Designing a helical minibinder against a YbjN domain-containing protein

A loop phenylalanine, surrounded by side chains from two binder helices, marks this site on the YbjN domain-containing protein from Actinomycetes. The structures and binding effects described here may be plausible, but all are computed and none is measured.

Target sequence: MTEPLCATLIERYLCTRGRRYFRGQHDGEFFFVTDAHPQRLHVHLEISPAHPEVFAIRVAPACFFPAGDRALLARFADRWNTQRRGVTAIVHNSSDPQRIGVTAYKSQWIAGPVDFSEFAVFVDRAIGASIELFGELNRVAELPQTPPLMRDAG

Starting binder, 91 residues: NIDKYEEDYEVAMDFIKDMIKDLKESKKSPKLVIKLKIIAILLKIIFKLIKKYSKKKSKKSKKILKKLMKLFNKAQKIFIKLYYKYHKLKQ

Predicted complex (target, then binder):
């Protein structure tokens, strides 16, 4: 059964996954938290208000990294993105110049009716890949290959 | 209907808790922490009033409930702006 890309489709997905969520500022915008040990991840699902055929998934940890880690995070993101593992790692600034963020991003152009099961698999895979991304990032940022002194300086 | 507002409230509080914890650990952005604490208090108060008036059946209580729901939506919009600022997302 197919249906248009709309807020109801996304809400049905969230309900079928037992996700508690809050609605955003516009139709088709939703937020929830997923527990991905050791981190809580903030998930943002959005039908773009400017481009209503574009569906976007953004996943970010509830923390930022020191700006000194920028080179490490950029190398991680480049390596991850080269592997083409379903989500794009984006290293970006935060509102605090001494802190930078990493967001897992996936978008899809959906111009016509979409099958719910295919939509749900698409979202599940993006969230799963994001969990893998942050699991690997967390190990890289915590690796004892650098002395503890180096970790504190970064 | 009330279940939606309760869910919105609970999830928003989870986000606010995470954001405040992170911002306090960095000791940066004390103004954002204050704004998040204020909006958390406002959401809590408004939601408690929504619960109170949702159990009443008078015509006046239903009008008050509609106003409270509008206030909740306004407060939630402010929170979402703070969320976007925290993550530096474009609106």
């Amino acid at each position: 059964m197919t249906e248009p890309l709309c807020a109801t489709l996304i809400e049905r997905y969230l309900c079928t996954r037992g996700r508690r969520y809050f609605r955003g500022q516009h139709d088709g915008e939703f937020f929830f938290v997923t527990d991905a040990h050791p981190q809580r991840l903030h998930v943002h699902l959005e039908i773009s208000p400017a481009h209503p055929e574009v569906f976007a998934i953004r996943v970010a940890p509830a923390c930022f990294f020191p700006a000194g880690d920028r080179a490490l995070l950029a190398r991680f993101a480049d390596r991850w993105n080269t592997q083409r593992r379903g989500v794009t790692a984006i290293v970006h600034n935060s509102s605090d110049p001494q802190r930078i963020g990493v967001t897992a991003y996936k978008s899809q152009w959906i111009a016509g009716p979409v099958d719910f099961s295919e939509f749900a698999v698409f979202v599940d895979r993006a969230i799963g890949a994001s969990i893998e991304l942050f699991g690997e990032l967390n190990r890289v940022a915590e690796l004892p290959q650098t002395p503890p002194l180096m970790r504190d300086a970064g | 209907n009330i279940d939606k507002y309760e869910e919105d409230y609970e999830v928003a509080m989870d986000f606010i808790k995470d954001m405040i914890k992170d911002l306090k650990e960095s000791k940066k952005s004390p103004k954002l922490v204050i704004k998040l604490k204020i909006i958390a208090i406002l959401l809590k108060i408004i939601f408690k009033l929504i619960k109170k008036y949702s159990k009443k059946k008078s015509k006046k209580s239903k009008k008050i409930l509609k106003k409270l729901m509008k206030l909740f939506n306004k407060a939630q919009k402010i929170f979402i702006k703070l969320y976007y600022k925290y993550h530096k997302l474009k609106q």

That phenylalanine, target F22, initially meets binder D8, V11 and F15 from helix 1, and F79 and I80 from helix 3. Acidic residues along helix 1 pair with target R20, R40 and R99. Each step makes substitutions in the parent, the best design so far, and is judged against it.

The first step is F15Y+Q76Y, and its predicted effect is negative. Binder Y15 keeps the phenylalanine's contacts with target F22, F31, F32, V33 and H42, adding a hydrogen bond to the F32 backbone. In helix 3, Y76 rests on target F22, which glutamine only grazed. However, binder E7 loses its hold on target R20 and Y21, which may outweigh these gains.

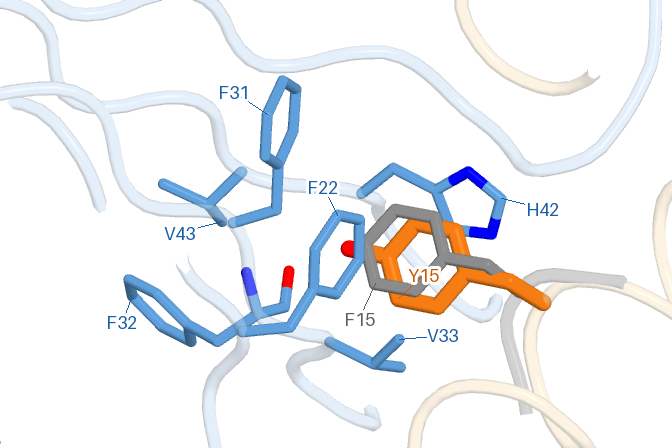
F15Y beside target F22, F31, F32 and H42, with the old side chain gray, the new one orange and target residues blue. Dashes in these pictures mark polar contacts in a single prediction; the description keeps to bonds found in a majority of the models.

Q76Y+Y84Q comes out far behind in the prediction. Binder Y84 in helix 3 lies against target F31 and hydrogen-bonds to E29, whereas glutamine merely brushes target G24, and the pose shifts. Losing the ring and its hydroxyl is a plausible cause, although Y76, again on target F22, may contribute.

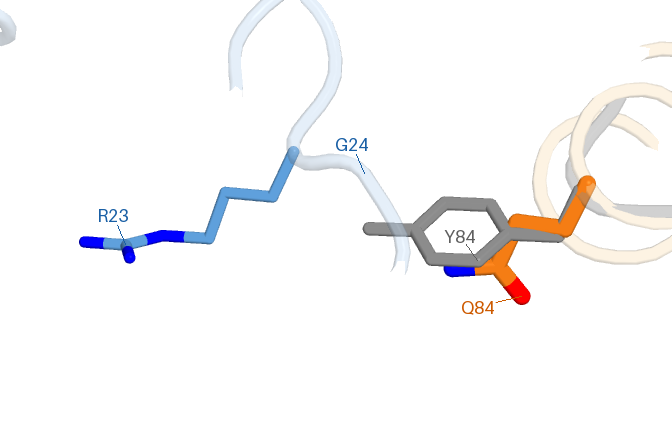
Y84Q near target R23 and G24, with the old binder laid onto the new pose.

With D8Q+K88N, the predicted effect is strongly positive. Binder Q8 stays on target F22 and adds a hydrogen bond to the R23 backbone, plausibly through its longer reach and amide group. In the terminal loop, N88 exchanges lysine's packing against target N93 for a bond to its backbone, keeping contact with S94. Binder D14 also engages target R40. The credit cannot be divided, and both substitutions enter the parent.

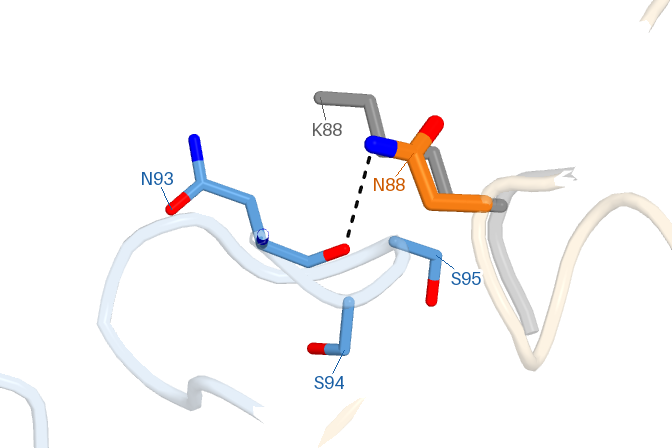
K88N beside target N93, S94 and S95.

D14N+K85L falls behind this parent in the prediction. Binder D14 forms salt bridges with target R20 and R40, while neutral asparagine hardly reaches R40. Position 85 in helix 3 only skims target S95 with either side chain, so the missing charge is the likelier explanation.

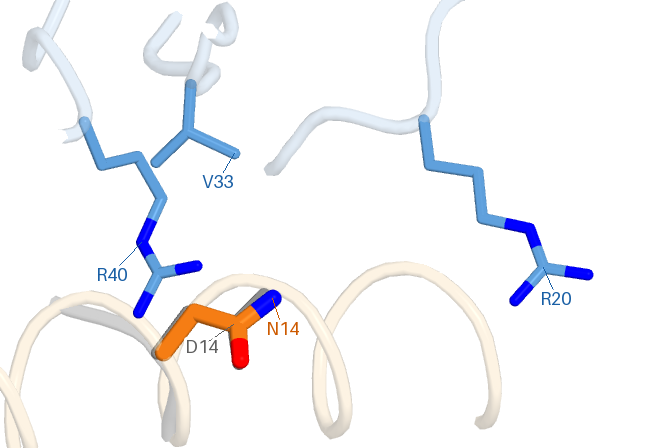
D14N among target R20, V33 and R40.

The next step, E7L+L23A, has a large negative predicted effect. Both positions lie in helix 1. Leucine 7 still touches target R20 but cannot complement its charge, and alanine 23 gives up a marginal contact with target R99. Weaker electrostatic attraction or poorer packing within the binder could be responsible.

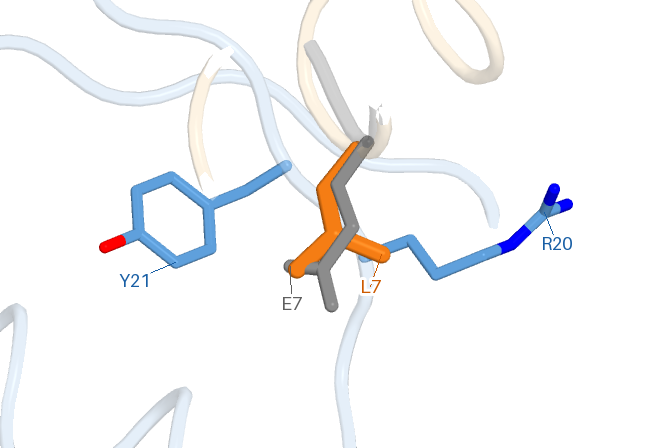
E7L beside target R20 and Y21.

For S26M+Y84H, the prediction is also strongly negative. In the parent, S26 at the end of helix 1 touches target R99, and Y84 hydrogen-bonds to target E29. The variant cannot be placed reliably on the target, so its contacts are unknown. The result fits a need for tyrosine at 84 without isolating it.

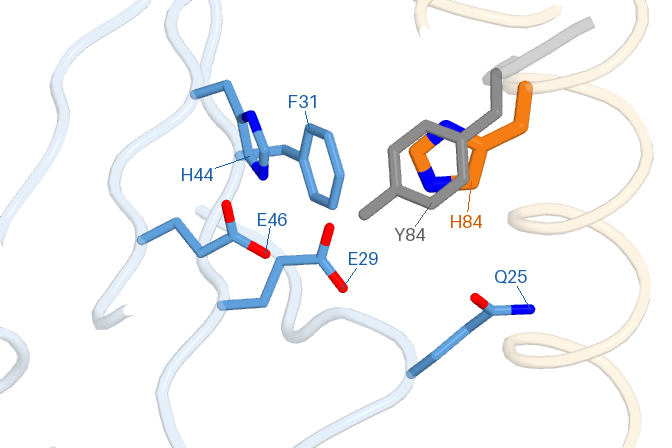
Y84H with target Q25, E29, F31, H44 and E46.

E7K+L32A finishes far behind in the prediction. Lysine 7 remains against target R20, bringing like charges together where the parent has opposite ones. Position 32 in helix 2 has no lasting contact with the target before or after, so any cost there presumably arises in the binder's own fold.

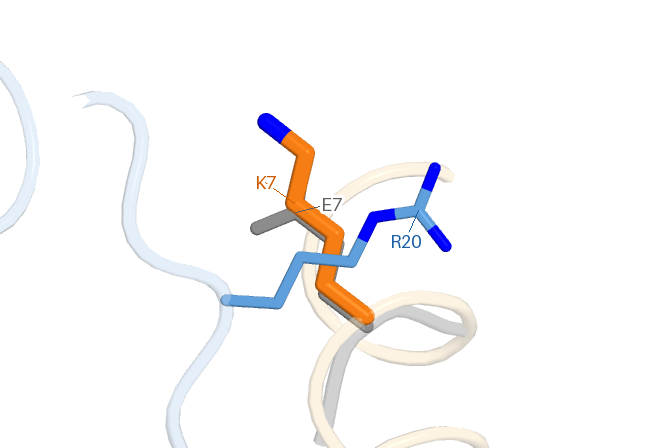
E7K beside target R20.

The predicted effect of K28G+I80M is negative. Glycine removes the contacts that binder loop residue K28 makes with target D96 and R99, and may loosen the loop. Methionine 80 covers the same target patch as isoleucine, comprising F22, G24, Q25 and F31, but binder Q8 loses its bond to target R23 and binder K77 its packing against Q25.

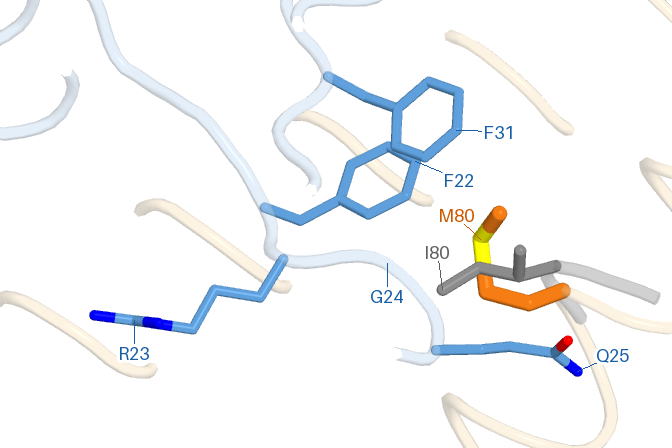
I80M against target F22, G24, Q25 and F31.

E10N+I80M puts the design far behind in the prediction. In helix 1, asparagine 10 gives up the salt bridge to target R20. Methionine again occupies isoleucine's patch, and the same binder Q8 and K77 contacts disappear. The recurrence suggests that a long side chain at 80 disturbs its surroundings, though it is never tested alone.

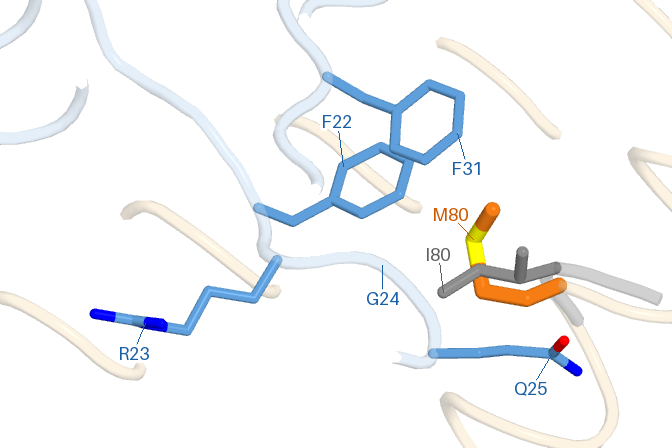
I80M with target F22, R23, G24, Q25 and F31.

E10Y+F79M comes out about level in the prediction, and the parent is retained. Tyrosine 10 makes no sustained target contact, while methionine 79 takes over phenylalanine's nonpolar contact with target F22. The salt bridge from binder E10 thus appears dispensable here, unless gains such as a bond from binder S26 to target R99 compensate. Its loss alone is a doubtful explanation for the preceding step.

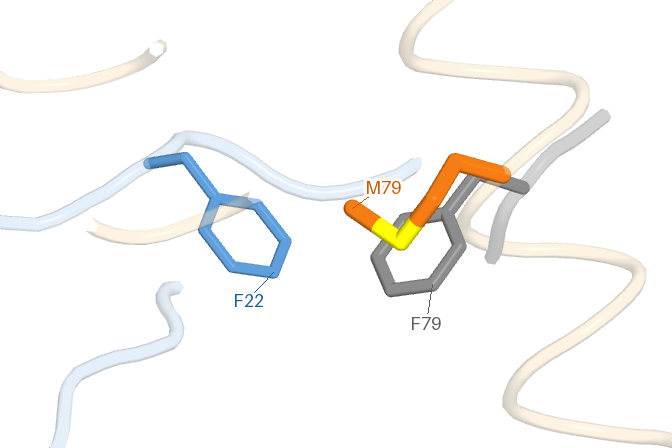
F79M beside target F22.

D22F+N88G leaves the prediction essentially unchanged and is not adopted. In helix 1, phenylalanine 22 trades contact with target A62 and a salt bridge to R99 for packing against C63, F64 and P144. Glycine 88 loses the bond to the target N93 backbone. New nonpolar contact may offset the polar losses, or neither may matter much.

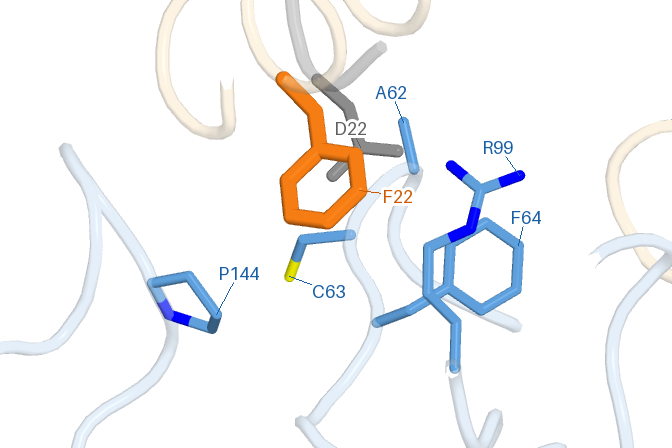
D22F among target A62, C63, F64, R99 and P144.

With Q8L+Y86H, the design comes out behind in the prediction. Leucine 8 still lies on target F22, but its side chain cannot hydrogen-bond to the R23 backbone. In helix 3, histidine 86 keeps target F64, leaves A62, and gains contact with S94 and a bond to S95. The outcome is consistent with a useful amide at 8, although either substitution could be responsible.

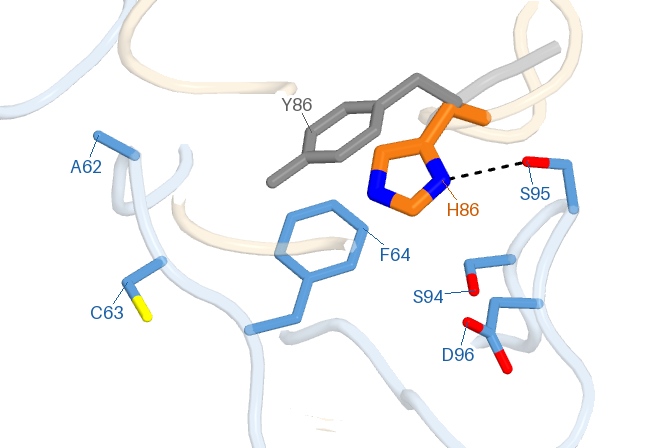
Y86H near target A62, F64, S94 and S95.

E7K+V11Y has a strongly negative predicted effect. Binder V11 fits against target R20, Y21 and F22, whereas tyrosine loses F22. Lysine 7 no longer holds target R20, and binder E10 loses its salt bridge to that residue. A bulky ring and an added positive charge may together push this part of helix 1 away.

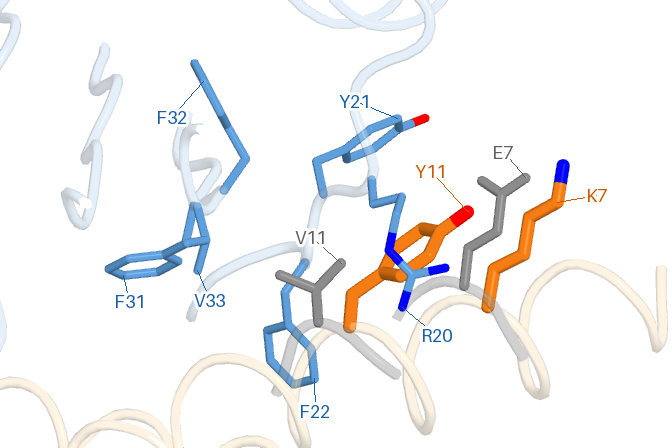
V11Y and E7K near target R20, Y21 and F22.

For E7K+K77G, the predicted effect is negative. Lysine 7 touches target R20, as glutamate does. In helix 3, glycine 77 preserves the backbone hydrogen bond to target Q25 but loses the packing against it. Charge repulsion and glycine's low helix propensity are both plausible costs.

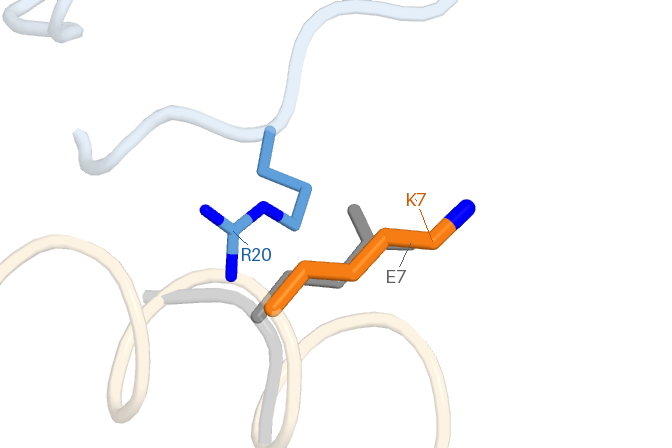
E7K next to target R20.

S29Q+I80V comes out ahead in the prediction. Binder loop residue S29 scarcely reaches target S95, while the longer glutamine rests against it and forms a hydrogen bond. Valine 80 retains target F22, G24, Q25 and F31 with a smaller branched side chain, and binder K81 gains contact with Q25. Either substitution may supply the benefit, and both are kept.

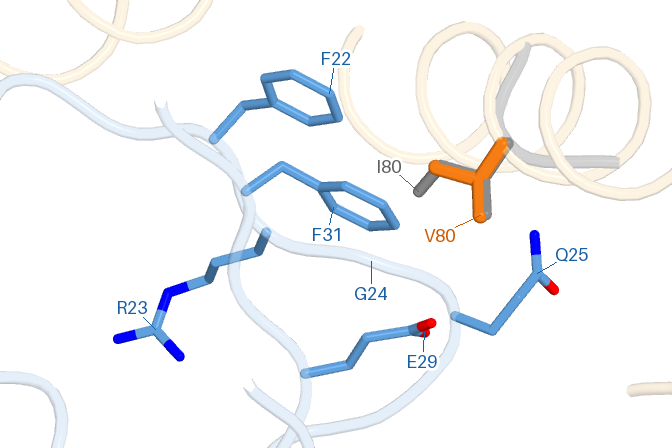
I80V against target F22, G24, Q25 and F31.

The best design overall carries D8Q+S29Q+I80V+K88N. It is far ahead of the start in the prediction, and its interface is modelled with confidence.

Final sequence: NIDKYEEQYEVAMDFIKDMIKDLKESKKQPKLVIKLKIIAILLKIIFKLIKKYSKKKSKKSKKILKKLMKLFNKAQKIFVKLYYKYHNLKQ

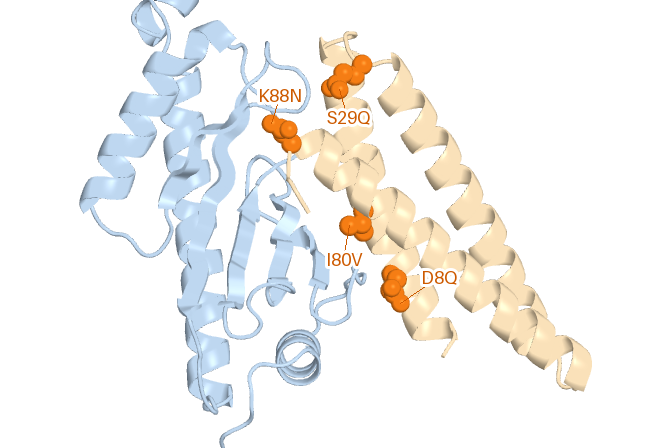
The final complex, with the target pale blue, the binder pale orange and side chains that differ from the start as orange spheres.

The predictions favor a nonpolar center over target F22 and F31, formed by binder V11, F15, F79, V80 and Y83. Compact branched residues appear to suit 11 and 80, while 79 seems to tolerate methionine. Around this center, they favor acidic side chains at binder 7 and 14, facing target R20 and R40, and tyrosine at 84, reaching target E29. Amides are favored at binder 8, 29 and 88, near the target R23 backbone and the N93 to S95 loop. The salt bridges from binder 10 and 22 appear more negotiable.

Because the substitutions come in pairs, these preferences remain inferences. On that evidence, the choices to avoid in the binder are lysine or leucine at 7, leucine at 8, tyrosine at 11 or 76, loss of charge at 14, methionine at 80, and glutamine or histidine at 84.